Student: Which surface does this nanobody cover on its target, the acyl carrier protein from Actinomadura?

The target sequence is: MDGGQAHKLVAQAIERLTPDVDLGTLDDQADLRDELALDSIDFLVFVDMIGKQVGHLIQEYDYPVLTTVGGCVDYLQEQGSGSYVHTWS

The starting binder is: QVKLEESGGGSVQAGGSLRLSCAASGHISSLYVMGWFRQVPGKEREGVARILSADGATWYADSVRDRFTISQDNAKNTVYLQMNSLKLEDTAIYYCTLINIDDDYSYREPLVWGQGTQVTVSS

A model of the two together, with the target as the first chain:
């Protein structure tokens, strides 16, 4: 998927966890756990949402990449394009 | 109300293995996290491993990563902690935990604790 689609998916996942957060103010490189005050359980739920988009269980060695919006977008672009069909019109 | 039934603790020599089990019953939502905390006497409790009921996403403390494996049997609402290559510092009381999560991820119930089981590693 392209970067715009990936950004949209990440924003949707964040909104489900923290619906009151203004996503326009998040730096793509800021640590989501710190900025959104996520504990390890919140982060597991977030990882679950991203994993559903790529169609497989995310391995823990990839979690550090998923701690930033930029990292999540990069992950979705790399993993989501080759694994299954997720189409937008 | 949720009930947690723990088993599998005991004593083992360093380098050995143990497997802990925990079965949950009662008011369990479709989405929940089960896992383990441990407490060394005189120290604060620390998270060891967690597993999400949905697709089985896991989390491990750095001190146990690659030595401990958490797994689940969703049909029985049961989790297992396989503890390999045990060290003296793994000696602790291990507590099973469960937390129910709302389907829309916006709400979490308070964490439920088991009674704890002793794991003792000797040289």
């Amino acid at each position: 998927m392209d970067g715009g689609q990936a950004h949209k998916l990440v924003a949707q996942a964040i909104e489900r966890l923290t619906p009151d957060v203004d996503l326009g103010t998040l730096d793509d490189q800021a640590d989501l756990r710190d900025e959104l005050a996520l504990d390890s359980i919140d982060f597991l739920v977030f990882v679950d949402m991203i994993g559903k988009q790529v169609g497989h269980l995310i391995q823990e060695y990839d979690y550090p990449v998923l701690t930033t919006v930029g990292g999540c977008v990069d992950y979705l672009q790399e993993q989501g394009s080759g694994s299954y069909v997720h189409t937008w019109s | 109300q949720v009930k947690l039934e723990e088993s599998g603790g005991g004593s083992v020599q360093a380098g050995g293995s143990l497997r802990l089990s925990c079965a949950a019953s009662g008011h369990i939502s479709s989405l929940y996290v089960m896992g383990w905390f441990r407490q060394v006497p005189g120290k604060e409790r620390e998270g060891v491993a967690r597993i999400l009921s949905a697709d089985g996403a896991t989390w491990y403390a750095d001190s146990v990563r690659d030595r401990f494996t958490i797994s689940q049997d969703n049909a029985k609402n049961t989790v297992y902690l396989q503890m390999n290559s045990l060290k003296l510092e793994d000696t602790a009381i291990y507590y099973c935990t469960l937390i129910n999560i709302d389907d829309d991820y916006s709400y979490r119930e308070p964490l439920v604790w088991g009674q704890g089981t002793q794991v003792t590693v000797s040289s």

Tutor: It covers a helix bearing the target's hydrophobic I41, L44, V45 and M49, bordered by charged D39, D42, D48, K52 and E60. Numbering is sequential along each chain, with no antibody scheme. Every structure and binding effect here is computed rather than measured.

Student: Do the binder mutations D to R at position 104 and S to N at position 106 push affinity up or down?

Tutor: Down, by prediction, so the start stays. Both original CDR3 residues only graze the target's R16, and the variant cannot be placed reliably. A new positive charge might repel R16, but neither mutation is tested alone.

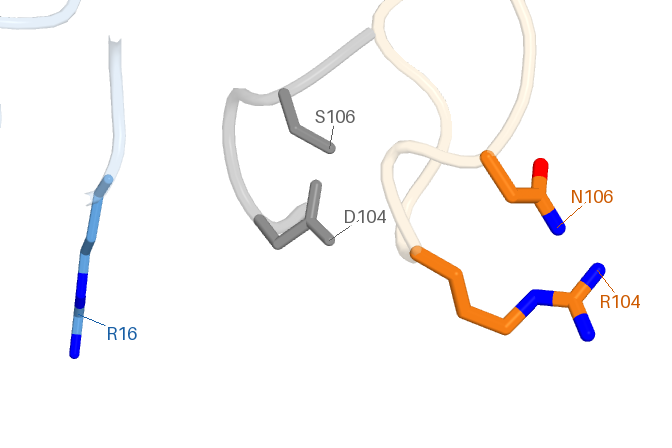
D to R at position 104 and S to N at position 106, overlaid on the earlier pose near target R16, with old side chains gray, new ones orange and target residues blue. The close-ups each come from a single predicted structure, whose polar contacts are dashed; the discussion ignores those that don't recur across predictions.

Student: How do D to T at position 55 and R to Y at position 108 affect the bound state?

Tutor: It is predicted to be destabilised, with no dependable pose. The binder's R108 forms salt bridges with target D39 and D42 and rests against I41. Tyrosine lacks the charge for those bridges, a plausible cause, though position 55 changes too.

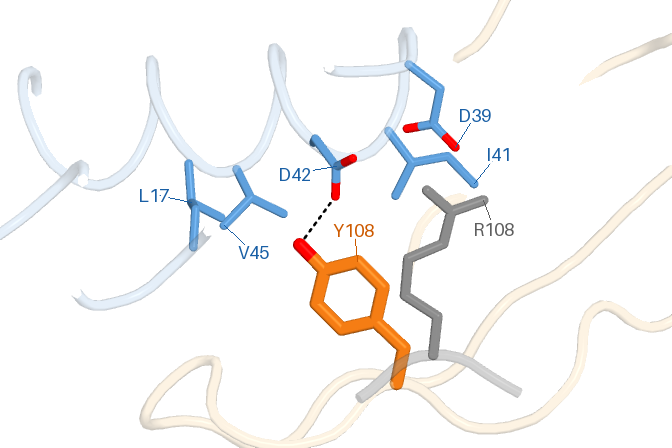
R to Y at position 108, with target L17, D39, I41, D42 and V45.

Student: Does T to A at position 58 improve binding?

Tutor: No, predicted binding worsens, and the pose becomes uncertain. The binder's T58 has a backbone hydrogen bond to target Y63. Alanine could keep that, so the bond doesn't explain the loss.

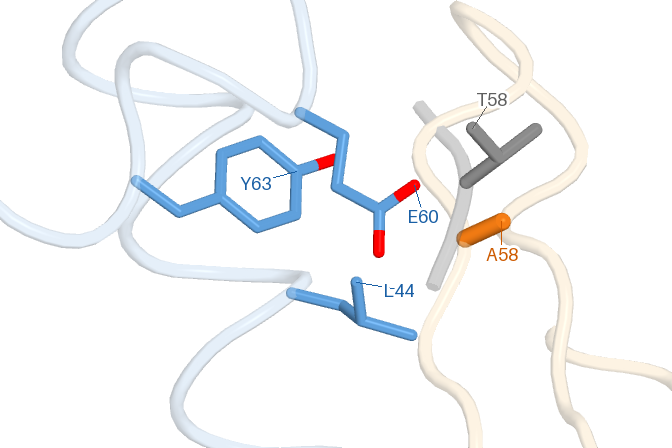
T to A at position 58, with target L44, E60 and Y63.

Student: Will the design with L to A at position 52 and I to T at position 101 bind worse?

Tutor: No, about equally in the model, so neither is kept. The pose differs: binder position 52 loses its packing against target D48, while position 101 trades glancing contact with target I41 and V45 for packing against D48 and K52 and a backbone hydrogen bond to K52.

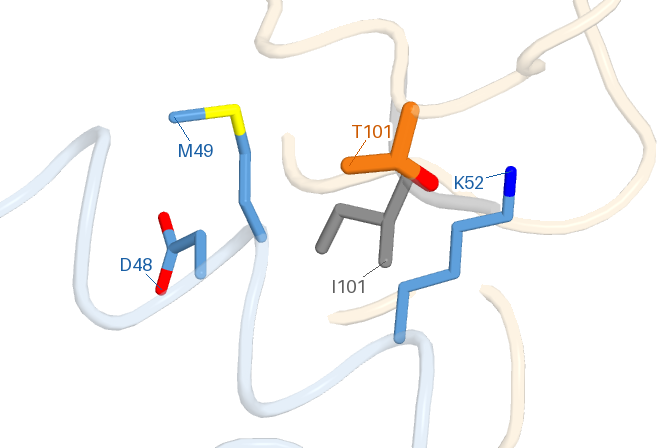
I to T at position 101, with target D48, M49 and K52 and the old binder overlaid on the new pose.

Student: I'd welcome your opinion on A to S at position 54, I to T at position 99 and S to Y at position 106. Is affinity up or down?

Tutor: Neither, the prediction suggests, and the start stays. In a different pose, binder Y106 lies against target L17, V45 and M49 and hydrogen-bonds to D42. Binder position 99 loses target I41, and position 54 has no lasting contact, so gains and losses may cancel.

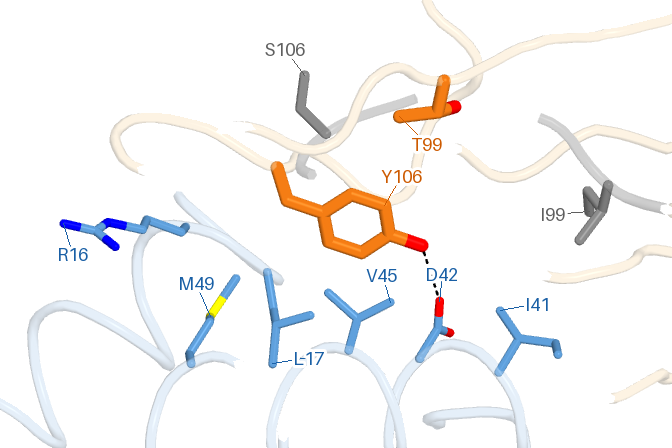
S to Y at position 106 and I to T at position 99, with target R16, L17, I41, D42, V45 and M49.

Student: How would you characterise the bound state after A to E at position 57, T to Q at position 58 and W to V at position 59?

Tutor: Destabilised, as modelled, without a trustworthy pose. The binder's W59 covers target S40 and L44, which smaller valine may do poorly. Glutamate also brings charge near the target's L44 and L57, but the three effects cannot be separated.

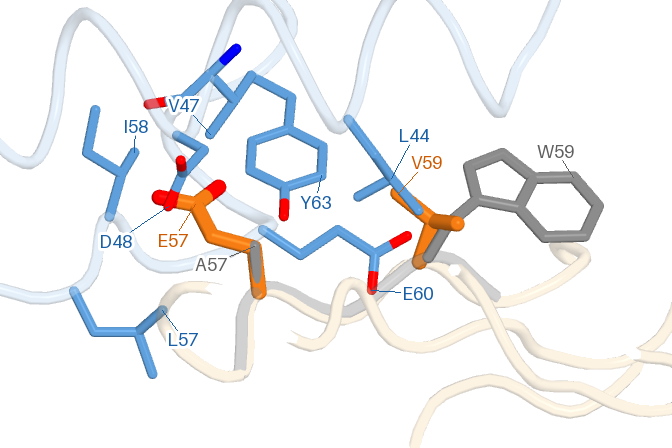
W to V at position 59 and A to E at position 57, overlaid on the earlier pose near target residues including L44, L57 and Y63.

Student: Do A to T at position 54 and D to Q at position 104 improve binding?

Tutor: No, it is expected to weaken. The original residues only brush target D48 and R16, respectively, and the variant has no reliable placement. Losing a negative charge near R16 is one possible cause.

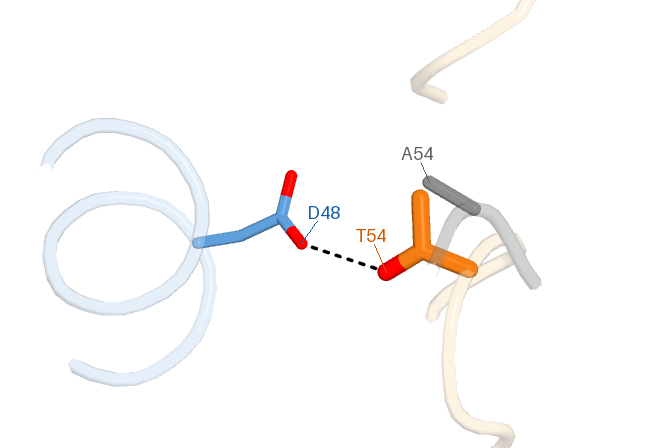
A to T at position 54, with target D48.

Student: Is the design with T to M at position 58 and Y to W at position 105 going to bind worse?

Tutor: Yes, by prediction, and its pose is unresolved. The binder's Y105 lies against target V45 and M49 and hydrogen-bonds to D48 and K52. Tryptophan is bulkier and lacks the hydroxyl, which may matter, as may the methionine.

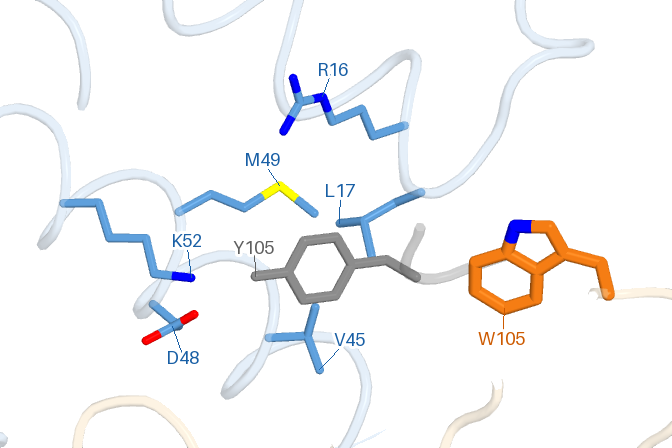
Y to W at position 105, overlaid on the earlier pose near target residues including V45, D48, M49 and K52.

Student: Which way does D to L at position 55 push affinity?

Tutor: Up, in the prediction, making this the best design so far. The binder's D55 sits near target D48, negative beside negative. Leucine makes a backbone hydrogen bond to D48 and nestles against target G51, K52 and L57, probably replacing repulsion with useful packing. Binder Y105 also gains contact with target R16.

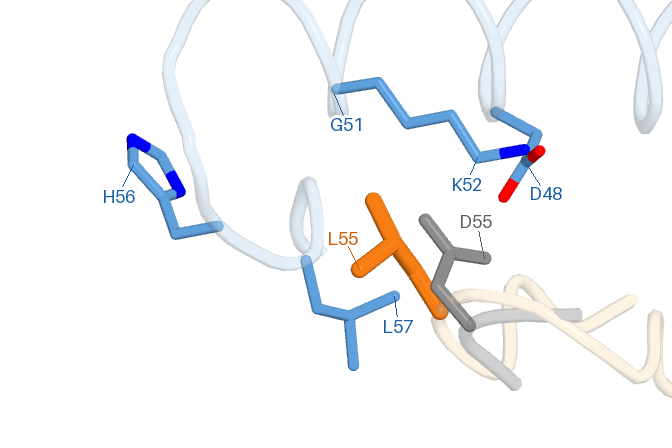
D to L at position 55, with target D48, G51, K52, H56 and L57.

Student: With that leucine carried forward, what does T to V at position 58 do to the bound state?

Tutor: It is essentially unaltered in the model, so valine isn't adopted here. The backbone hydrogen bond to target Y63 persists. Valine resembles threonine in shape, suggesting the hydroxyl is dispensable.

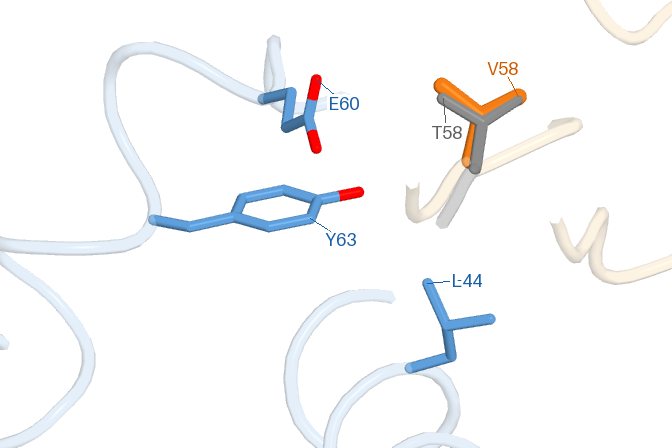
T to V at position 58, with target L44, E60 and Y63.

Student: Do L to W at position 31 and L to F at position 52 improve binding?

Tutor: No, predicted binding is far worse, with no credible pose. The binder's L52 fits against target V45 and D48, while its L31 skims D48. Larger aromatic rings may crowd the helix, though either could be responsible.

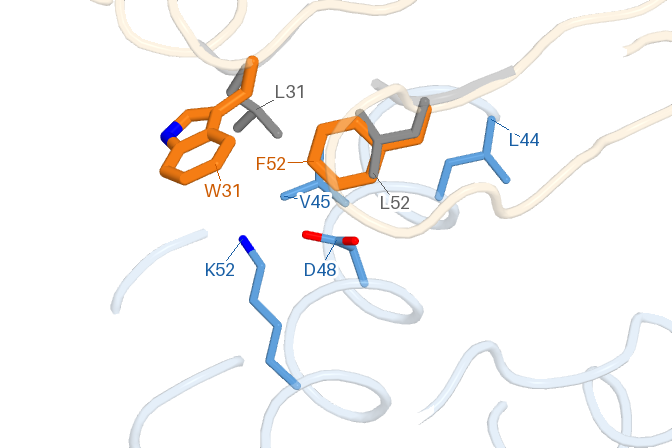
L to F at position 52 and L to W at position 31, overlaid on the earlier pose near target L44, V45, D48 and K52.

Student: Will L to I at position 52, A to S at position 54 and T to V at position 58 make binding worse?

Tutor: No, far better by prediction, and all three enter the best design so far. Binder I52 reaches target L44 as well as V45 and D48, S54 hydrogen-bonds to target D48 and K52, and V58 keeps the backbone bond. Binder Y105 swaps packing against target R16 for K52, and binder W59 loses L44. Since valine alone is neutral, the other two are likelier contributors, but neither is isolated.

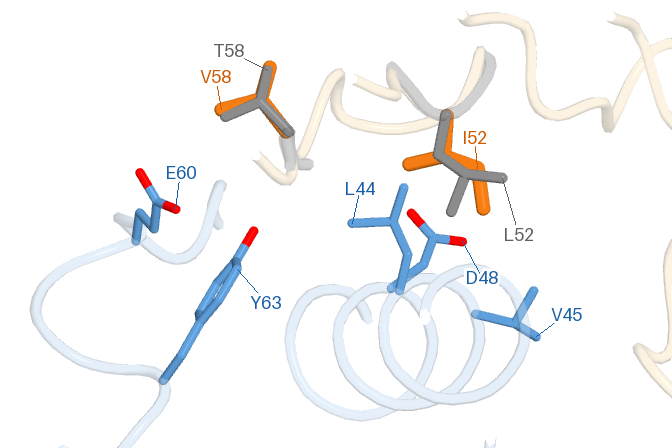
L to I at position 52 and T to V at position 58, with target L44, V45, D48, E60 and Y63.

Student: Does R to G at position 108 send affinity up or down?

Tutor: Sharply down, as computed, leaving no convincing pose. Glycine has no side chain to pair with target D39 and D42 or cover I41. This single mutation suggests the arginine is an anchor.

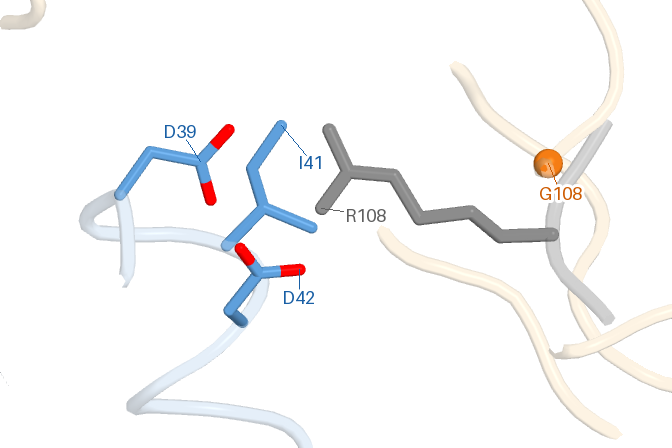
R to G at position 108, overlaid on the earlier pose near target D39, I41 and D42.

Student: How would you characterise the impact of G to A at position 56?

Tutor: The modelled bound state is destabilised. Either residue only grazes target L57, so the contacts offer no explanation. Perhaps the loop needs a backbone shape that glycine adopts more easily.

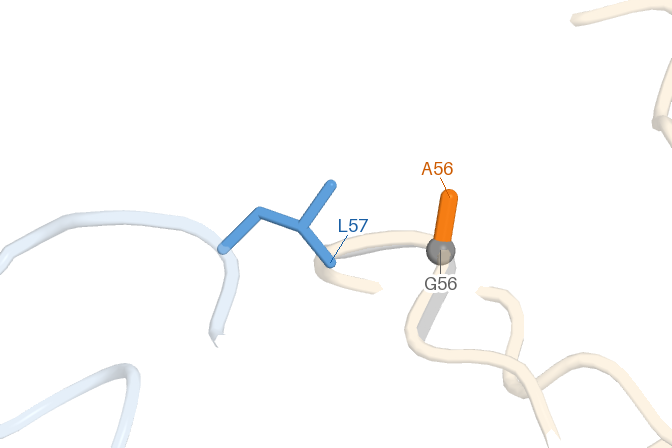
G to A at position 56, with target L57.

Student: Do G to K at position 56 and D to H at position 104 improve binding?

Tutor: No, they are predicted to weaken it. Lysine still just brushes target L57, and histidine loses binder D104's backbone hydrogen bond to target R16. Binder Y105 also stops packing against target D48 and K52. Either mutation could contribute.

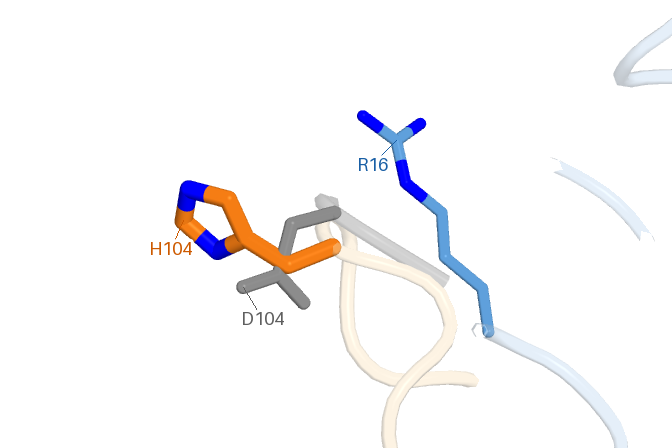
D to H at position 104, with target R16.

Student: Is the design with I to N at position 52 going to bind worse?

Tutor: Yes, far worse in the prediction. Asparagine hydrogen-bonds to the backbone of target L44 and still meets D48, but gives up packing against L44 and V45. Binder W59 regains L44, while binder Y105 loses its packing against D48. A polar bond apparently cannot replace the hydrophobic fit.

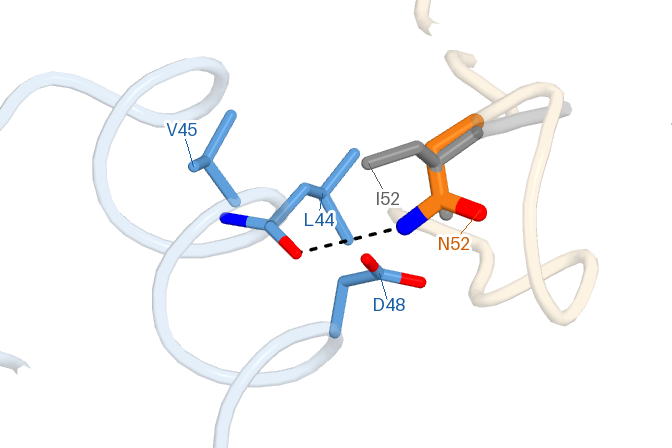
I to N at position 52, with target L44, V45 and D48.

Student: Which way does affinity move with L to I at position 31 and L to P at position 111?

Tutor: Up, as modelled, so both join the best design so far. Binder position 31 shifts its faint contact from target D48 to K52, and position 111 loses its slight touch on I41. Elsewhere, binder V33, W59 and I101 gain packing against target I41, L44 and V45, respectively. The benefit may be indirect, through loop positioning.

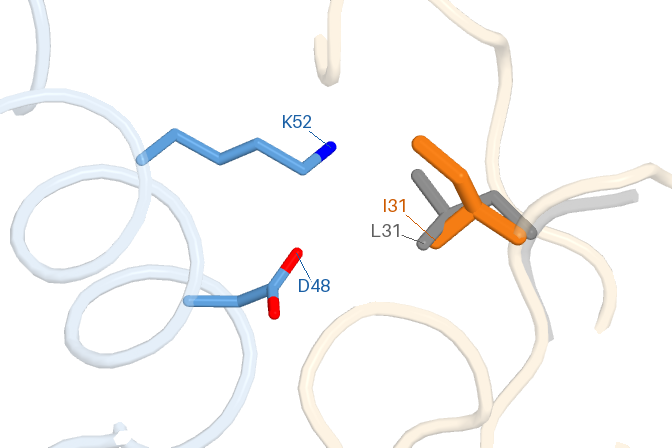
L to I at position 31, with target D48 and K52.

Student: What happens to the bound state with V to T at position 58?

Tutor: It is predicted to be about unaltered, so valine stays. The backbone bond to target Y63 remains, while binder Y105 gains target W88 and binder W59 loses L44. Again, either branched residue seems to serve.

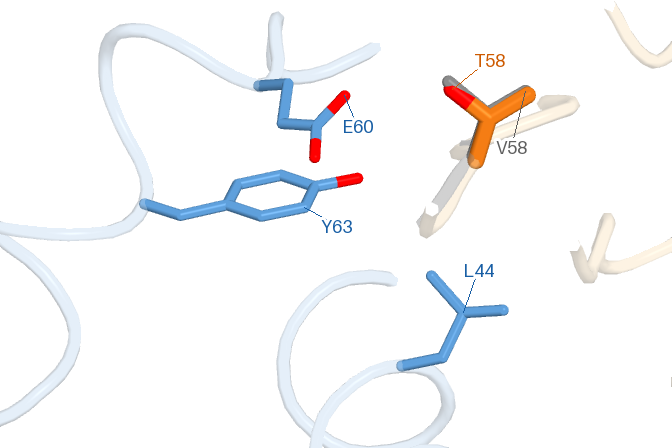
V to T at position 58, with target L44, E60 and Y63.

Student: Does I to Y at position 51 improve binding?

Tutor: No, computed binding is far worse. Isoleucine scarcely reaches target L44, and tyrosine has no persistent target contact. The pose shifts, and binder V33, W59 and I101 lose their packing against the helix. The larger ring may disturb the nanobody's own structure beneath CDR2.

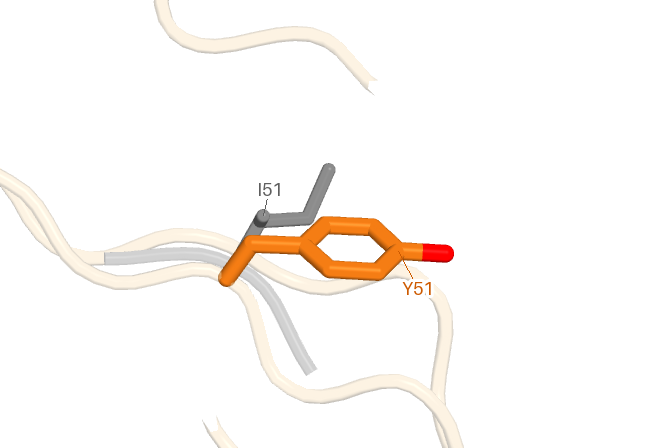
I to Y at position 51, with the old binder overlaid on the new pose.

Student: Which design is best overall?

Tutor: The one combining L to I at positions 31 and 52, A to S at position 54, D to L at position 55, T to V at position 58 and L to P at position 111. It is predicted to bind far better than the start, with a confidently modelled interface.

Its sequence is: QVKLEESGGGSVQAGGSLRLSCAASGHISSIYVMGWFRQVPGKEREGVARIISSLGAVWYADSVRDRFTISQDNAKNTVYLQMNSLKLEDTAIYYCTLINIDDDYSYREPPVWGQGTQVTVSS

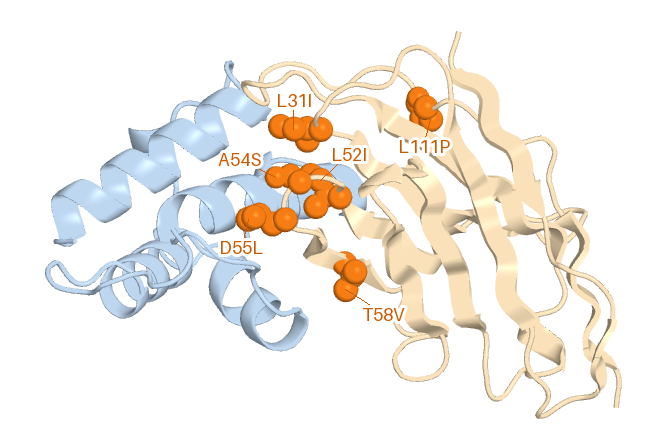
The whole final complex, with the target pale blue, the binder pale orange and side chains that differ from the start as orange spheres.

Student: So what does this target want from a binder?

Tutor: The predictions favor hydrophobic cover for the target's I41, L44 and V45, supplied by binder V33, I52, W59, I99 and I101. Around target D48 and K52, they favor hydrogen-bonding side chains, binder S54 and Y105, with leucine rather than an acid at position 55. Complementary charges line the edge: binder R108 meets target D39 and D42, binder R65 meets E60, and binder D104 meets R16.

Within the binder, they favor keeping I51, G56 and either valine or threonine at position 58. They disfavor removing the arginine at 108, putting polar asparagine at 52 or bulky tyrosine at 51, and, less certainly because those mutations come paired with others, adding aromatic bulk at 31, 52 or 105.